The target was a histidine phosphatase family protein from a Bacteroidota bacterium.

Target sequence: MKLLHIVRHGKSSWDYPGIDDLDRPLIDKGIKNVIATGNYLLENYGQPDIIISSPAIRALHTAMLLARTCSVPYGKIIIDERIYESYSSTIIEAVEEMPALYQSLVVVGHNPMLTEFCNLFLPDYLENLPTAGLATLTFDIKDWNIVNQQPVASKVFFPRKE

Starting minibinder sequence: SLARFDERNEEFQKYLDKAEDQIIERFQQAKRRGEDGEGKEKEIREIMREFKKAFQKFGSDQKEFLKELKEQQ

Structure prediction before any mutation:
């Protein structure tokens, strides 16, 4: 069984117009919601093997919070440029490059590409994956060749409000 | 070896935890002072650069390891 966890980065700040988009930080609520998502992920699916993140700071910080929450070493966070301002097919490419020995992957990225990616596999249309939202796709496959595969299970989780 | 990997990972985690605490502190201070504008942007850029450098250093090692594992399958 392969578990693919799709997480949209936590809510980030727009208060710094002179800062590059790549450097926009998470806000306090975004941090809390990502921790809630990480707790749900660990409780229901166990520890991820690896986390693939966009190079954007809001995604990297989200990946770090998920890693801490799930007791994953930060050294298991991989930066992949294809996850930033890309389309769903480049996300598929990044996933398919992972070694078959890994059973549980997390991808931390951005909308609209993450919502579009999820809709390739979800049985019901997802209008929007919210910030810190999680979609988990379970595949009965031996390697990460997920193109044209149907998940055997799927679940969407939205973090609770404070 | 596994022992050397664990030592590097512990130092990496301490470094990133400290950087995160600095980010949280500085946002809370800026919020209280009302300094959410241009003056804080340089400071935020420096913190974020440190995050990126740390991840790039250890991420490069991990990419090489993943490439070797993939070649073996």
């Amino acid at each position: 069984m392969k578990l693919l966890h799709i997480v949209r980065h936590g809510k980030s700040s727009w208060d710094y117009p002179g800062i590059d988009d790549l450097d926009r930080p998470l806000i306090d609520k975004g941090i809390k919601n990502v921790i809630a998502t990480g707790n749900y992920l660990l409780e229901n699916y166990g520890q991820p093997d690896i986390i693939i993140s966009s190079p954007a700071i809001r995604a990297l910080h989200t990946a770090m919070l998920l890693a801490r929450t799930c007791s994953v070493p930060y050294g298991k966070i991989i930066i992949d440029e294809r996850i930033y301002e890309s389309y769903s097919s480049t996300i598929i490419e990044a996933v398919e490059e992972m070694p078959a020995l890994y059973q549980s992957l997390v991808v931390v990225g951005h909308n609209p590409m993450l919502t579009e990616f999820c809709n390739l596999f979800l049985p019901d249309y997802l209008e929007n994956l919210p910030t810190a939202g999680l979609a988990t796709l379970t595949f009965d496959i031996k390697d990460w060749n997920i193109v044209n595969q149907q998940p055997v299970a799927s679940k969407v989780f939205f973090p609770r409000k404070e | 070896s596994l022992a050397r990997f664990d030592e590097r990972n512990e130092e990496f985690q301490k470094y990133l935890d400290k950087a995160e605490d600095q980010i949280i502190e500085r946002f809370q201070q800026a919020k209280r002072r009302g300094e959410d504008g241009e003056g804080k942007e340089k400071e935020i850029r420096e913190i974020m650069r440190e995050f990126k450098k740390a991840f790039q250093k250890f991420g490069s090692d991990q990419k090489e390891f993943l490439k070797e594992l993939k070649e073996q399958q």

All structures and binding outcomes described here were predicted by computation, and none was measured.

The first mutant was M48F+K70D. The binder's Met48, in helix 2, lay against target Asp23, Pro25 and Ile57, while its Lys70 touched target Glu97 and hydrogen-bonded to the Glu96 backbone. The mutant ranked far worse than the starting design and could not be placed reliably on the target. An aspartate beside two glutamates may have been repelled, though the rigid ring at 48 could also have fitted poorly.

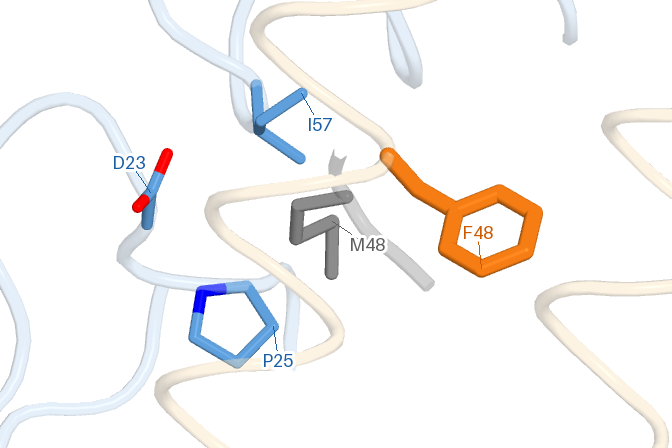
M48F overlaid on the earlier pose near target Asp23, Pro25 and Ile57, with the old side chain gray, the new one orange and target residues blue. Here and below, any dashes link polar atoms that lie close in one sampled model; the discussion ignores those that don't recur across predictions.

In F27Y+E41D, Phe27 of binder helix 1 had rested on target Tyr16 and Pro25, and Glu41 of helix 2 on the target's Tyr16, Gly18 and Ile19. Predicted binding was essentially unchanged. Both conservative replacements kept the same partners, and the starting design remained the current lead.

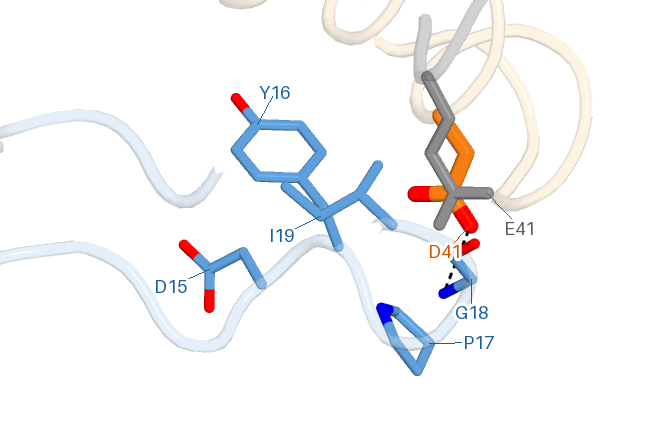
E41D beside the target loop from Asp15 to Ile19.

N9Y+L16M+I44L altered binder Asn9, which only grazed target Pro73 to Gly75, along with Leu16 and Ile44, which touched target Tyr74 and Tyr16 respectively. This mutant ranked better and became the current lead. The new Tyr9 lay against target Pro73 and Gly75, Met16 kept Tyr74, and Leu44 made only faint contact. A broad ring covering the target's loop plausibly helped, although it was not tested alone.

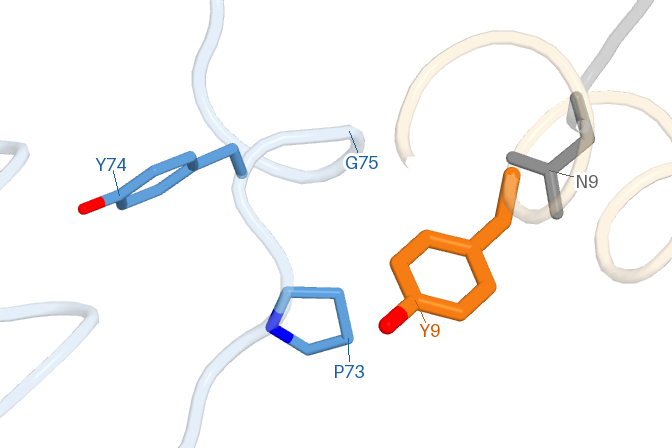
N9Y near target Pro73, Tyr74 and Gly75, with the old binder overlaid on the new pose.

Next came Q13H+F55S. Binder Gln13 just brushed target Tyr74, whereas Phe55 sat among the target's Leu60, Met64, Tyr74, Ile77 and Ile79. Predicted affinity was much lower, and no dependable pose emerged. A small polar serine would leave that hydrophobic patch uncovered, making it the likelier cause.

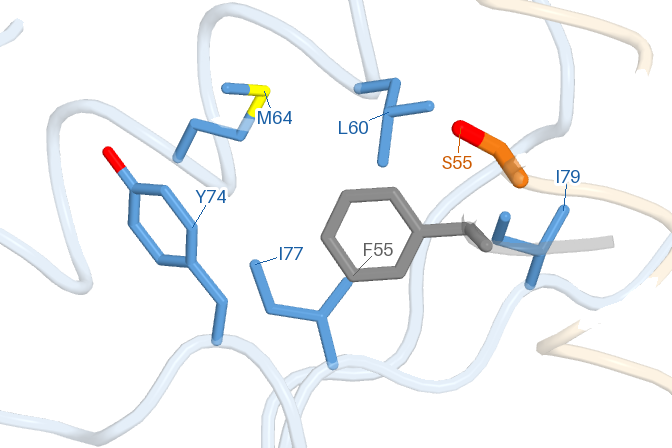
F55S with target Leu60, Met64, Tyr74, Ile77 and Ile79.

R49E+F55M+F65L changed the same phenylalanine, together with binder Arg49, which formed a salt bridge with target Asp23, and Phe65, which skimmed target Tyr102. It came out far behind in the prediction. The binder shifted, Glu49 and Leu65 had no stable partners, and Met55 retained only target Leu60 and Ile79. Both the charge reversal and the thinner hydrophobic contact may have contributed.

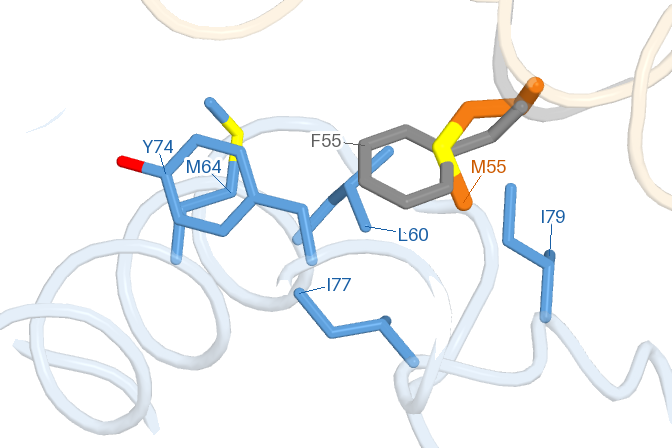
F55M amid target Leu60, Met64, Tyr74, Ile77 and Ile79.

F12Y+Q73I involved binder Phe12, lying on target Tyr74 and Gly75, and the terminal Gln73, which touched target Pro99 and hydrogen-bonded to the Ala100 backbone. By the score it was greatly inferior, and its placement was uncertain. Isoleucine has no side-chain hydrogen-bonding group, and the added hydroxyl at 12 may have lacked room.

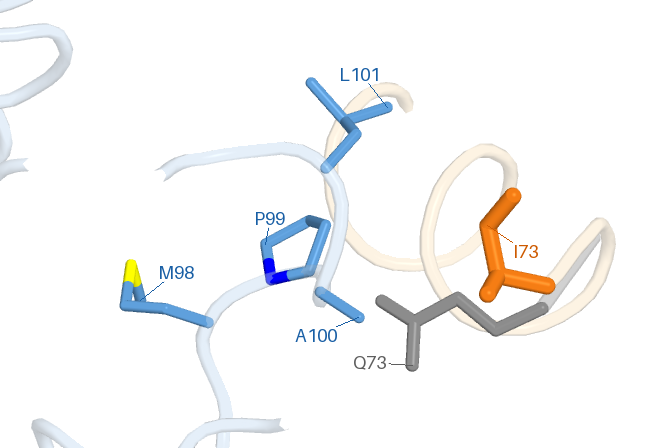
Q73I beside target Met98, Pro99, Ala100 and Leu101.

E38K+E41K+F55L replaced two binder glutamates that contacted target Tyr16, as well as Phe55 on the hydrophobic patch. It ranked about level with the current lead and was not kept. The lysines made little contact, but Leu55 held target Ile77 and Ile79, and binder Phe27 and Phe51 picked up target Met64 and Leu60. Those neighbors may have compensated for the smaller side chain.

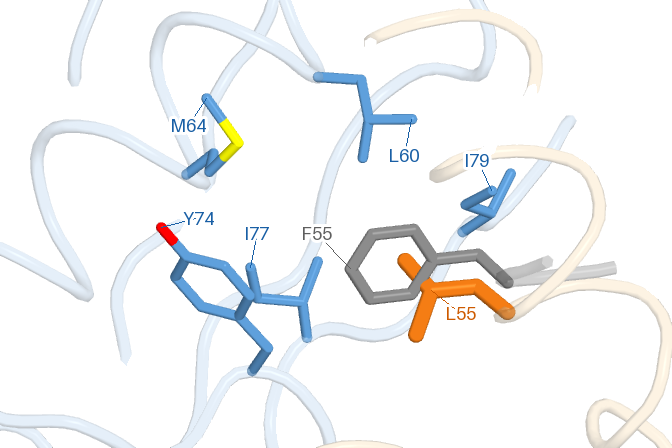
F55L with target Leu60, Met64, Tyr74, Ile77 and Ile79.

For E41K+Q62F, the binder gave up Glu41, hydrogen-bonded to target Ser13 and Tyr16, and Gln62, bonded to the backbone of target Gly75 and Ile77. Predicted binding was reduced. Lys41 scarcely reached target Pro17, while Phe62 settled against target Ile50, Gly75, Lys76 and Ile78. That packing apparently did not repay the lost hydrogen bonds.

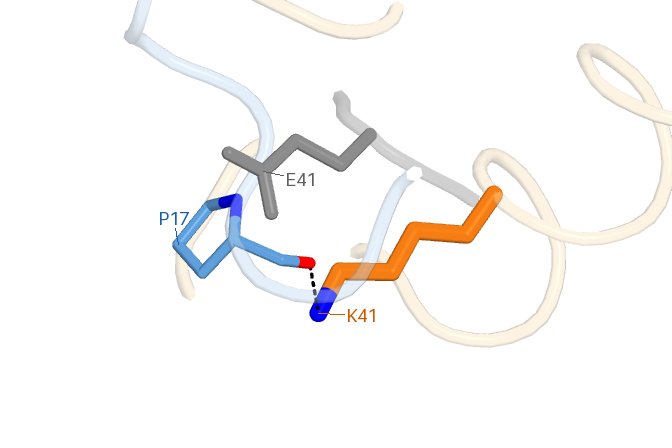
E41K near target Pro17, with the old binder overlaid on the new pose.

L66K+L69F+K70A remodeled the end of binder helix 2. Leu66 had touched target Ile78, Pro99 and Tyr102, Leu69 had met Pro99 and Leu101, and Lys70 had engaged Glu96 and Glu97. The mutant ranked much worse, with no trustworthy pose. Changing both leucines and truncating the lysine may have loosened this whole end of the interface.

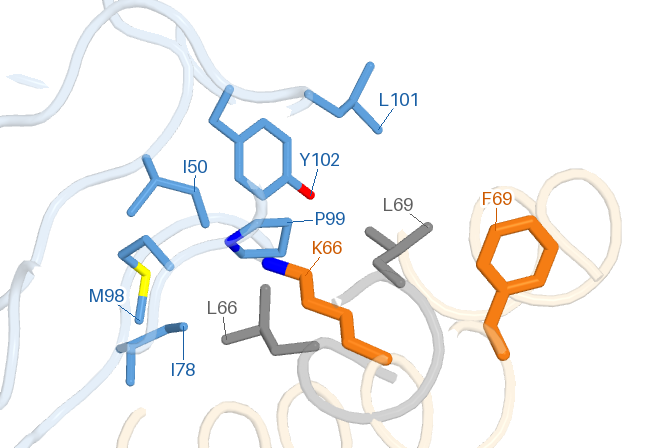
L66K+L69F overlaid on the earlier pose near target Ile78, Pro99, Leu101 and Tyr102.

F12L+E38Y+L66W revisited binder Phe12 on target Tyr74 and Gly75, Glu38 at target Tyr16, and Leu66 by target Ile78 and Pro99. Predicted affinity was lower. Tyr38 still met target Tyr16, and Trp66 added target Ile50, but Leu12 lost its hold. Since tyrosine at 12 had also appeared in a poorer mutant, phenylalanine may have been a particularly close fit there.

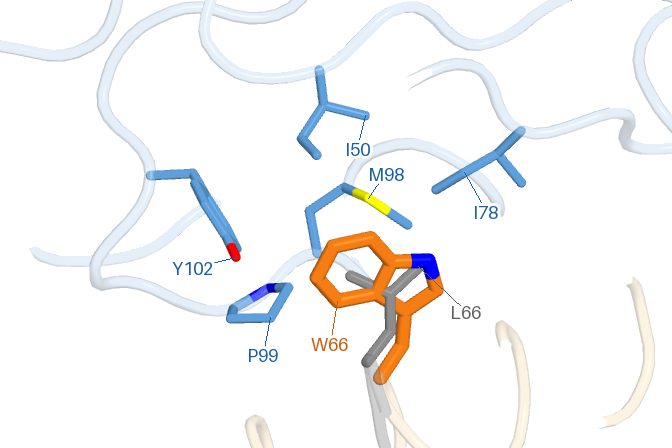
L66W among target Ile50, Ile78, Met98, Pro99 and Tyr102.

E41K+K63R combined the charge reversal at binder Glu41, partner of target Ser13 and Tyr16, with a swap at Lys63, which hardly touched target Ile79. This pair came out ahead in the prediction and became the current lead. Lys41 lay against target Tyr16, and Arg63 stayed marginal. Elsewhere, binder Gln13 and Phe58 gained contact with target Gly75. The mutated residues' own contacts did not explain the gain, and E41K had now accompanied level, worse and better outcomes.

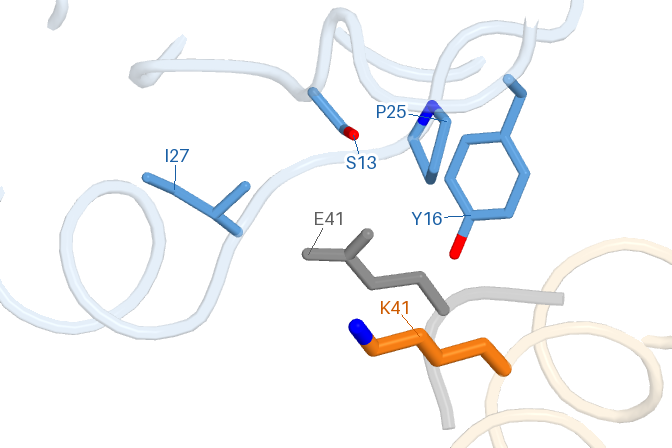
E41K with target Ser13, Tyr16, Pro25 and Ile27.

M48Y+F51M addressed the middle of binder helix 2, where Met48 touched target Ile57, Leu60 and His61, and Phe51 touched target Met64. Predicted binding improved, and both mutations were carried forward. Tyr48 rested on target Pro25 and Ile57 and hydrogen-bonded to His61, while Met51 kept Met64. Tyrosine may have suited this partly polar site, with the flexible methionine making room. The earlier Phe48 mutant had carried K70D and lacked Met51, so it could not reveal the hydroxyl's worth.

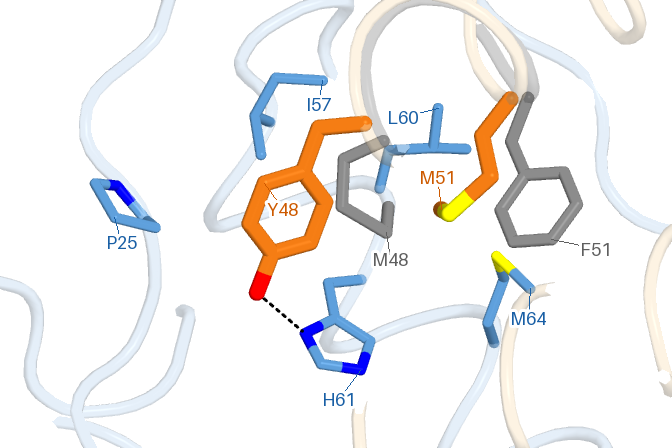
M48Y+F51M against target Pro25, Ile57, Leu60, His61 and Met64.

With K41E+L66R, the binder lost Lys41, which touched target Tyr16 and bonded to the Asp15 backbone, and Leu66, which met target Ile50, Ile78, Pro99 and Tyr102. The result was far inferior by the score. Glu41 touched target Tyr16 and Ile19 without that bond, and Arg66 traded Ile50 and Tyr102 for Met98. Either change could have been responsible.

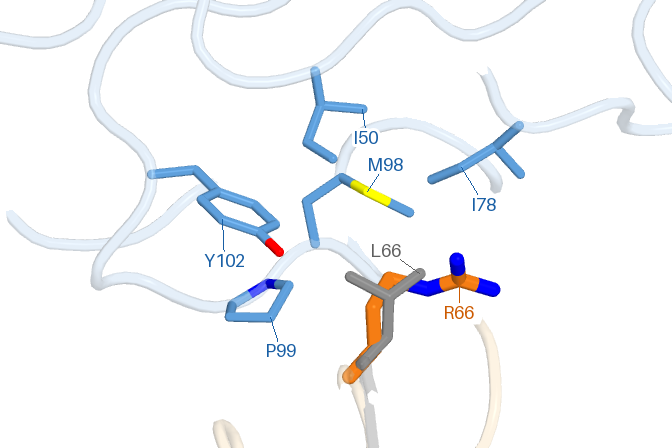
L66R with target Ile50, Ile78, Met98, Pro99 and Tyr102.

D21E+K41F+L69N altered binder Asp21, salt-bridged to target Arg68, Lys41 at target Asp15 and Tyr16, and Leu69, nestled against target Pro99, Leu101 and Tyr102. Predicted affinity was far lower, and the pose was unresolved. Polar asparagine would be a poor match for leucine's nonpolar site, and phenylalanine could not supply lysine's hydrogen bond.

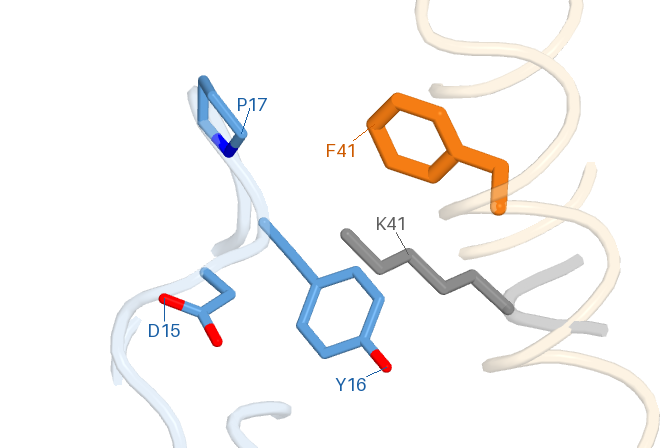
K41F near target Asp15, Tyr16 and Pro17.

Q13N+F27K+Q56R+L66R spanned both helices. Binder Gln13 had bonded to the target's Tyr74 backbone, Phe27 had touched target Ile27, Asp28 and Ile31, Gln56 had no regular partner, and Leu66 sat between target Ile78 and Pro99. The mutant ranked better and became the current lead. Asn13 bonded to the backbone of target Tyr74 and Gly75, Lys27 to that of Leu26, and Arg56 formed a salt bridge with target Glu81. These polar links plausibly outweighed the loss of Tyr48's bond to target His61. Arg66 made the same contacts as in K41E+L66R, suggesting that it was tolerable and that losing Lys41 may have mattered there.

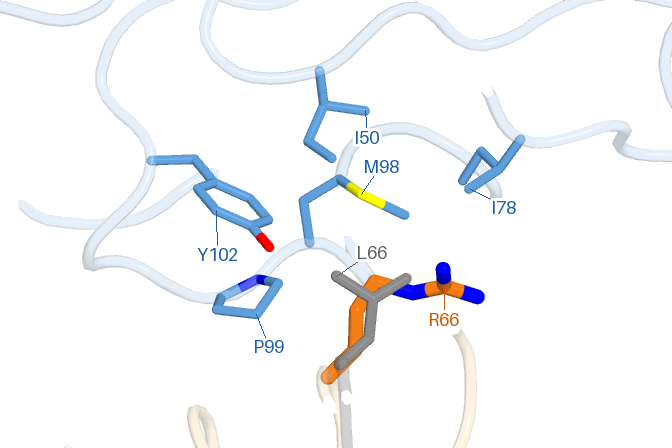
L66R beside target Ile50, Ile78, Met98, Pro99 and Tyr102.

In D17E+K27G+K52Y+Q73K, binder Asp17 had paired with target Arg68 and touched Tyr74. Lys27, Lys52 and Gln73 had bonded to the backbone of target Leu26, Pro55 and Ala100, respectively. Predicted binding was sharply reduced. Glu17 kept the salt bridge and Tyr52 lay on target Pro55, Ile57 and Ile79, but Gly27 and Lys73 lost touch. The missing backbone bonds probably hurt, and glycine may also have weakened helix 1.

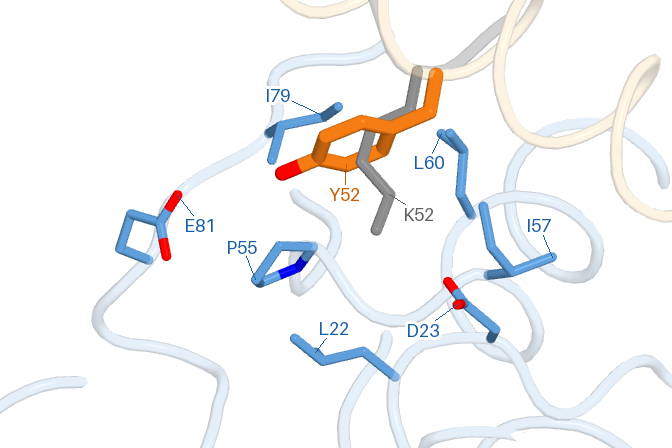
K52Y near target Asp23, Pro55, Ile57, Ile79 and Glu81.

D21Q+L44V+F55D changed binder Asp21, the partner of target Arg68, Leu44, which grazed target Tyr16, and Phe55 on the hydrophobic patch. It fell far behind in the prediction and found no convincing pose. Burying a carboxylate among nonpolar residues was probably costly, and glutamine could not preserve the salt bridge.

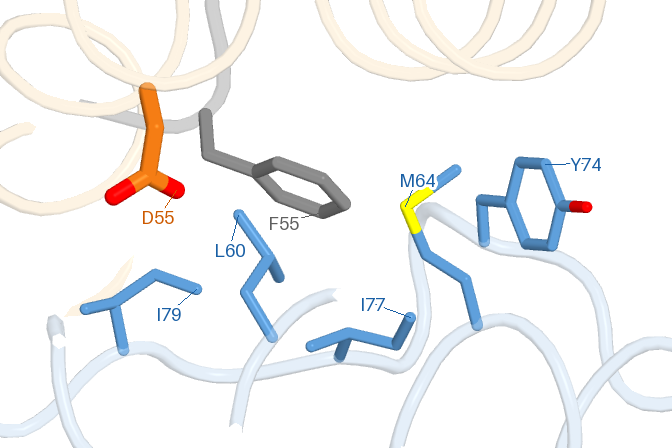
F55D with target Leu60, Met64, Tyr74, Ile77 and Ile79.

N13Y+E20M+D21P+F55V replaced binder Asn13, bonded to the backbone of target Tyr74 and Gly75, Glu20, bonded to target His61, Asp21 at target Arg68, and Phe55 on the patch. It ranked far worse, without a reliable placement. Proline likely disturbed helix 1, the polar contacts were forfeited, and valine may have been too short to fill the site.

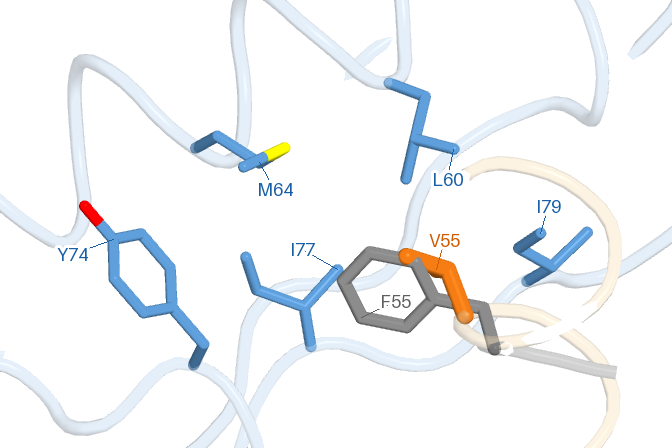
F55V overlaid on the earlier pose near target Leu60, Met64, Tyr74, Ile77 and Ile79.

The best design overall was the lead established by Q13N+F27K+Q56R+L66R, which also carried N9Y+L16M+I44L, E41K+K63R and M48Y+F51M. It ranked far better than the starting design, and its interface was predicted with confidence.

Final sequence: SLARFDERYEEFNKYMDKAEDQIIERKQQAKRRGEDGEGKKKELREIYREMKKAFRKFGSDQREFRKELKEQQ

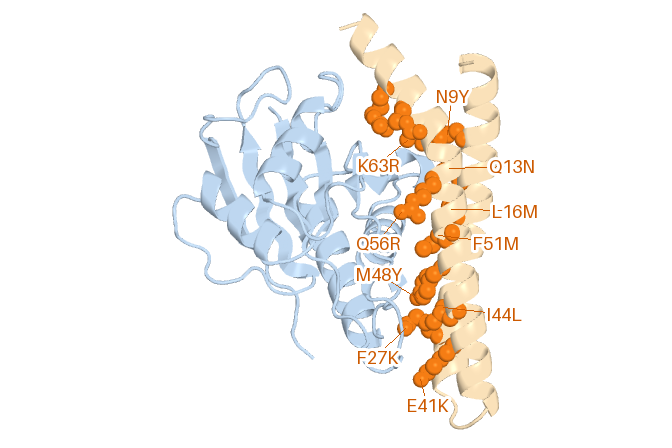
The final complex, with the target pale blue, the binder pale orange and side chains that differ from the start as orange spheres.

Because the mutations came in groups, the preferences at individual positions remained inferences. The predictions favored a large hydrophobic residue at binder position 55 over target Leu60, Met64, Ile77 and Ile79, flanked by Met16, Met51 and Tyr48. Phenylalanine was retained there, and leucine was the only substitute seen without a loss. They also favored aromatic rings at binder positions 9 and 12 on the target's Pro73 to Gly75 loop, and leucine at 69 against target Pro99, Leu101 and Tyr102.

Around these nonpolar contacts, the favored binder offered acids at 17 and 21 to target Arg68, glutamate at 20 to His61, arginine at 56 to Glu81, and lysine at 41 to Tyr16. Its Asn13, Lys27, Lys52, Gln62, Lys70 and Gln73 hydrogen-bonded to exposed target backbone. The predictions argued against small or polar residues at binder positions 55 and 69, acids facing the target's acidic residues, glycine or proline within helix 1, and trading backbone hydrogen bonds for extra bulk.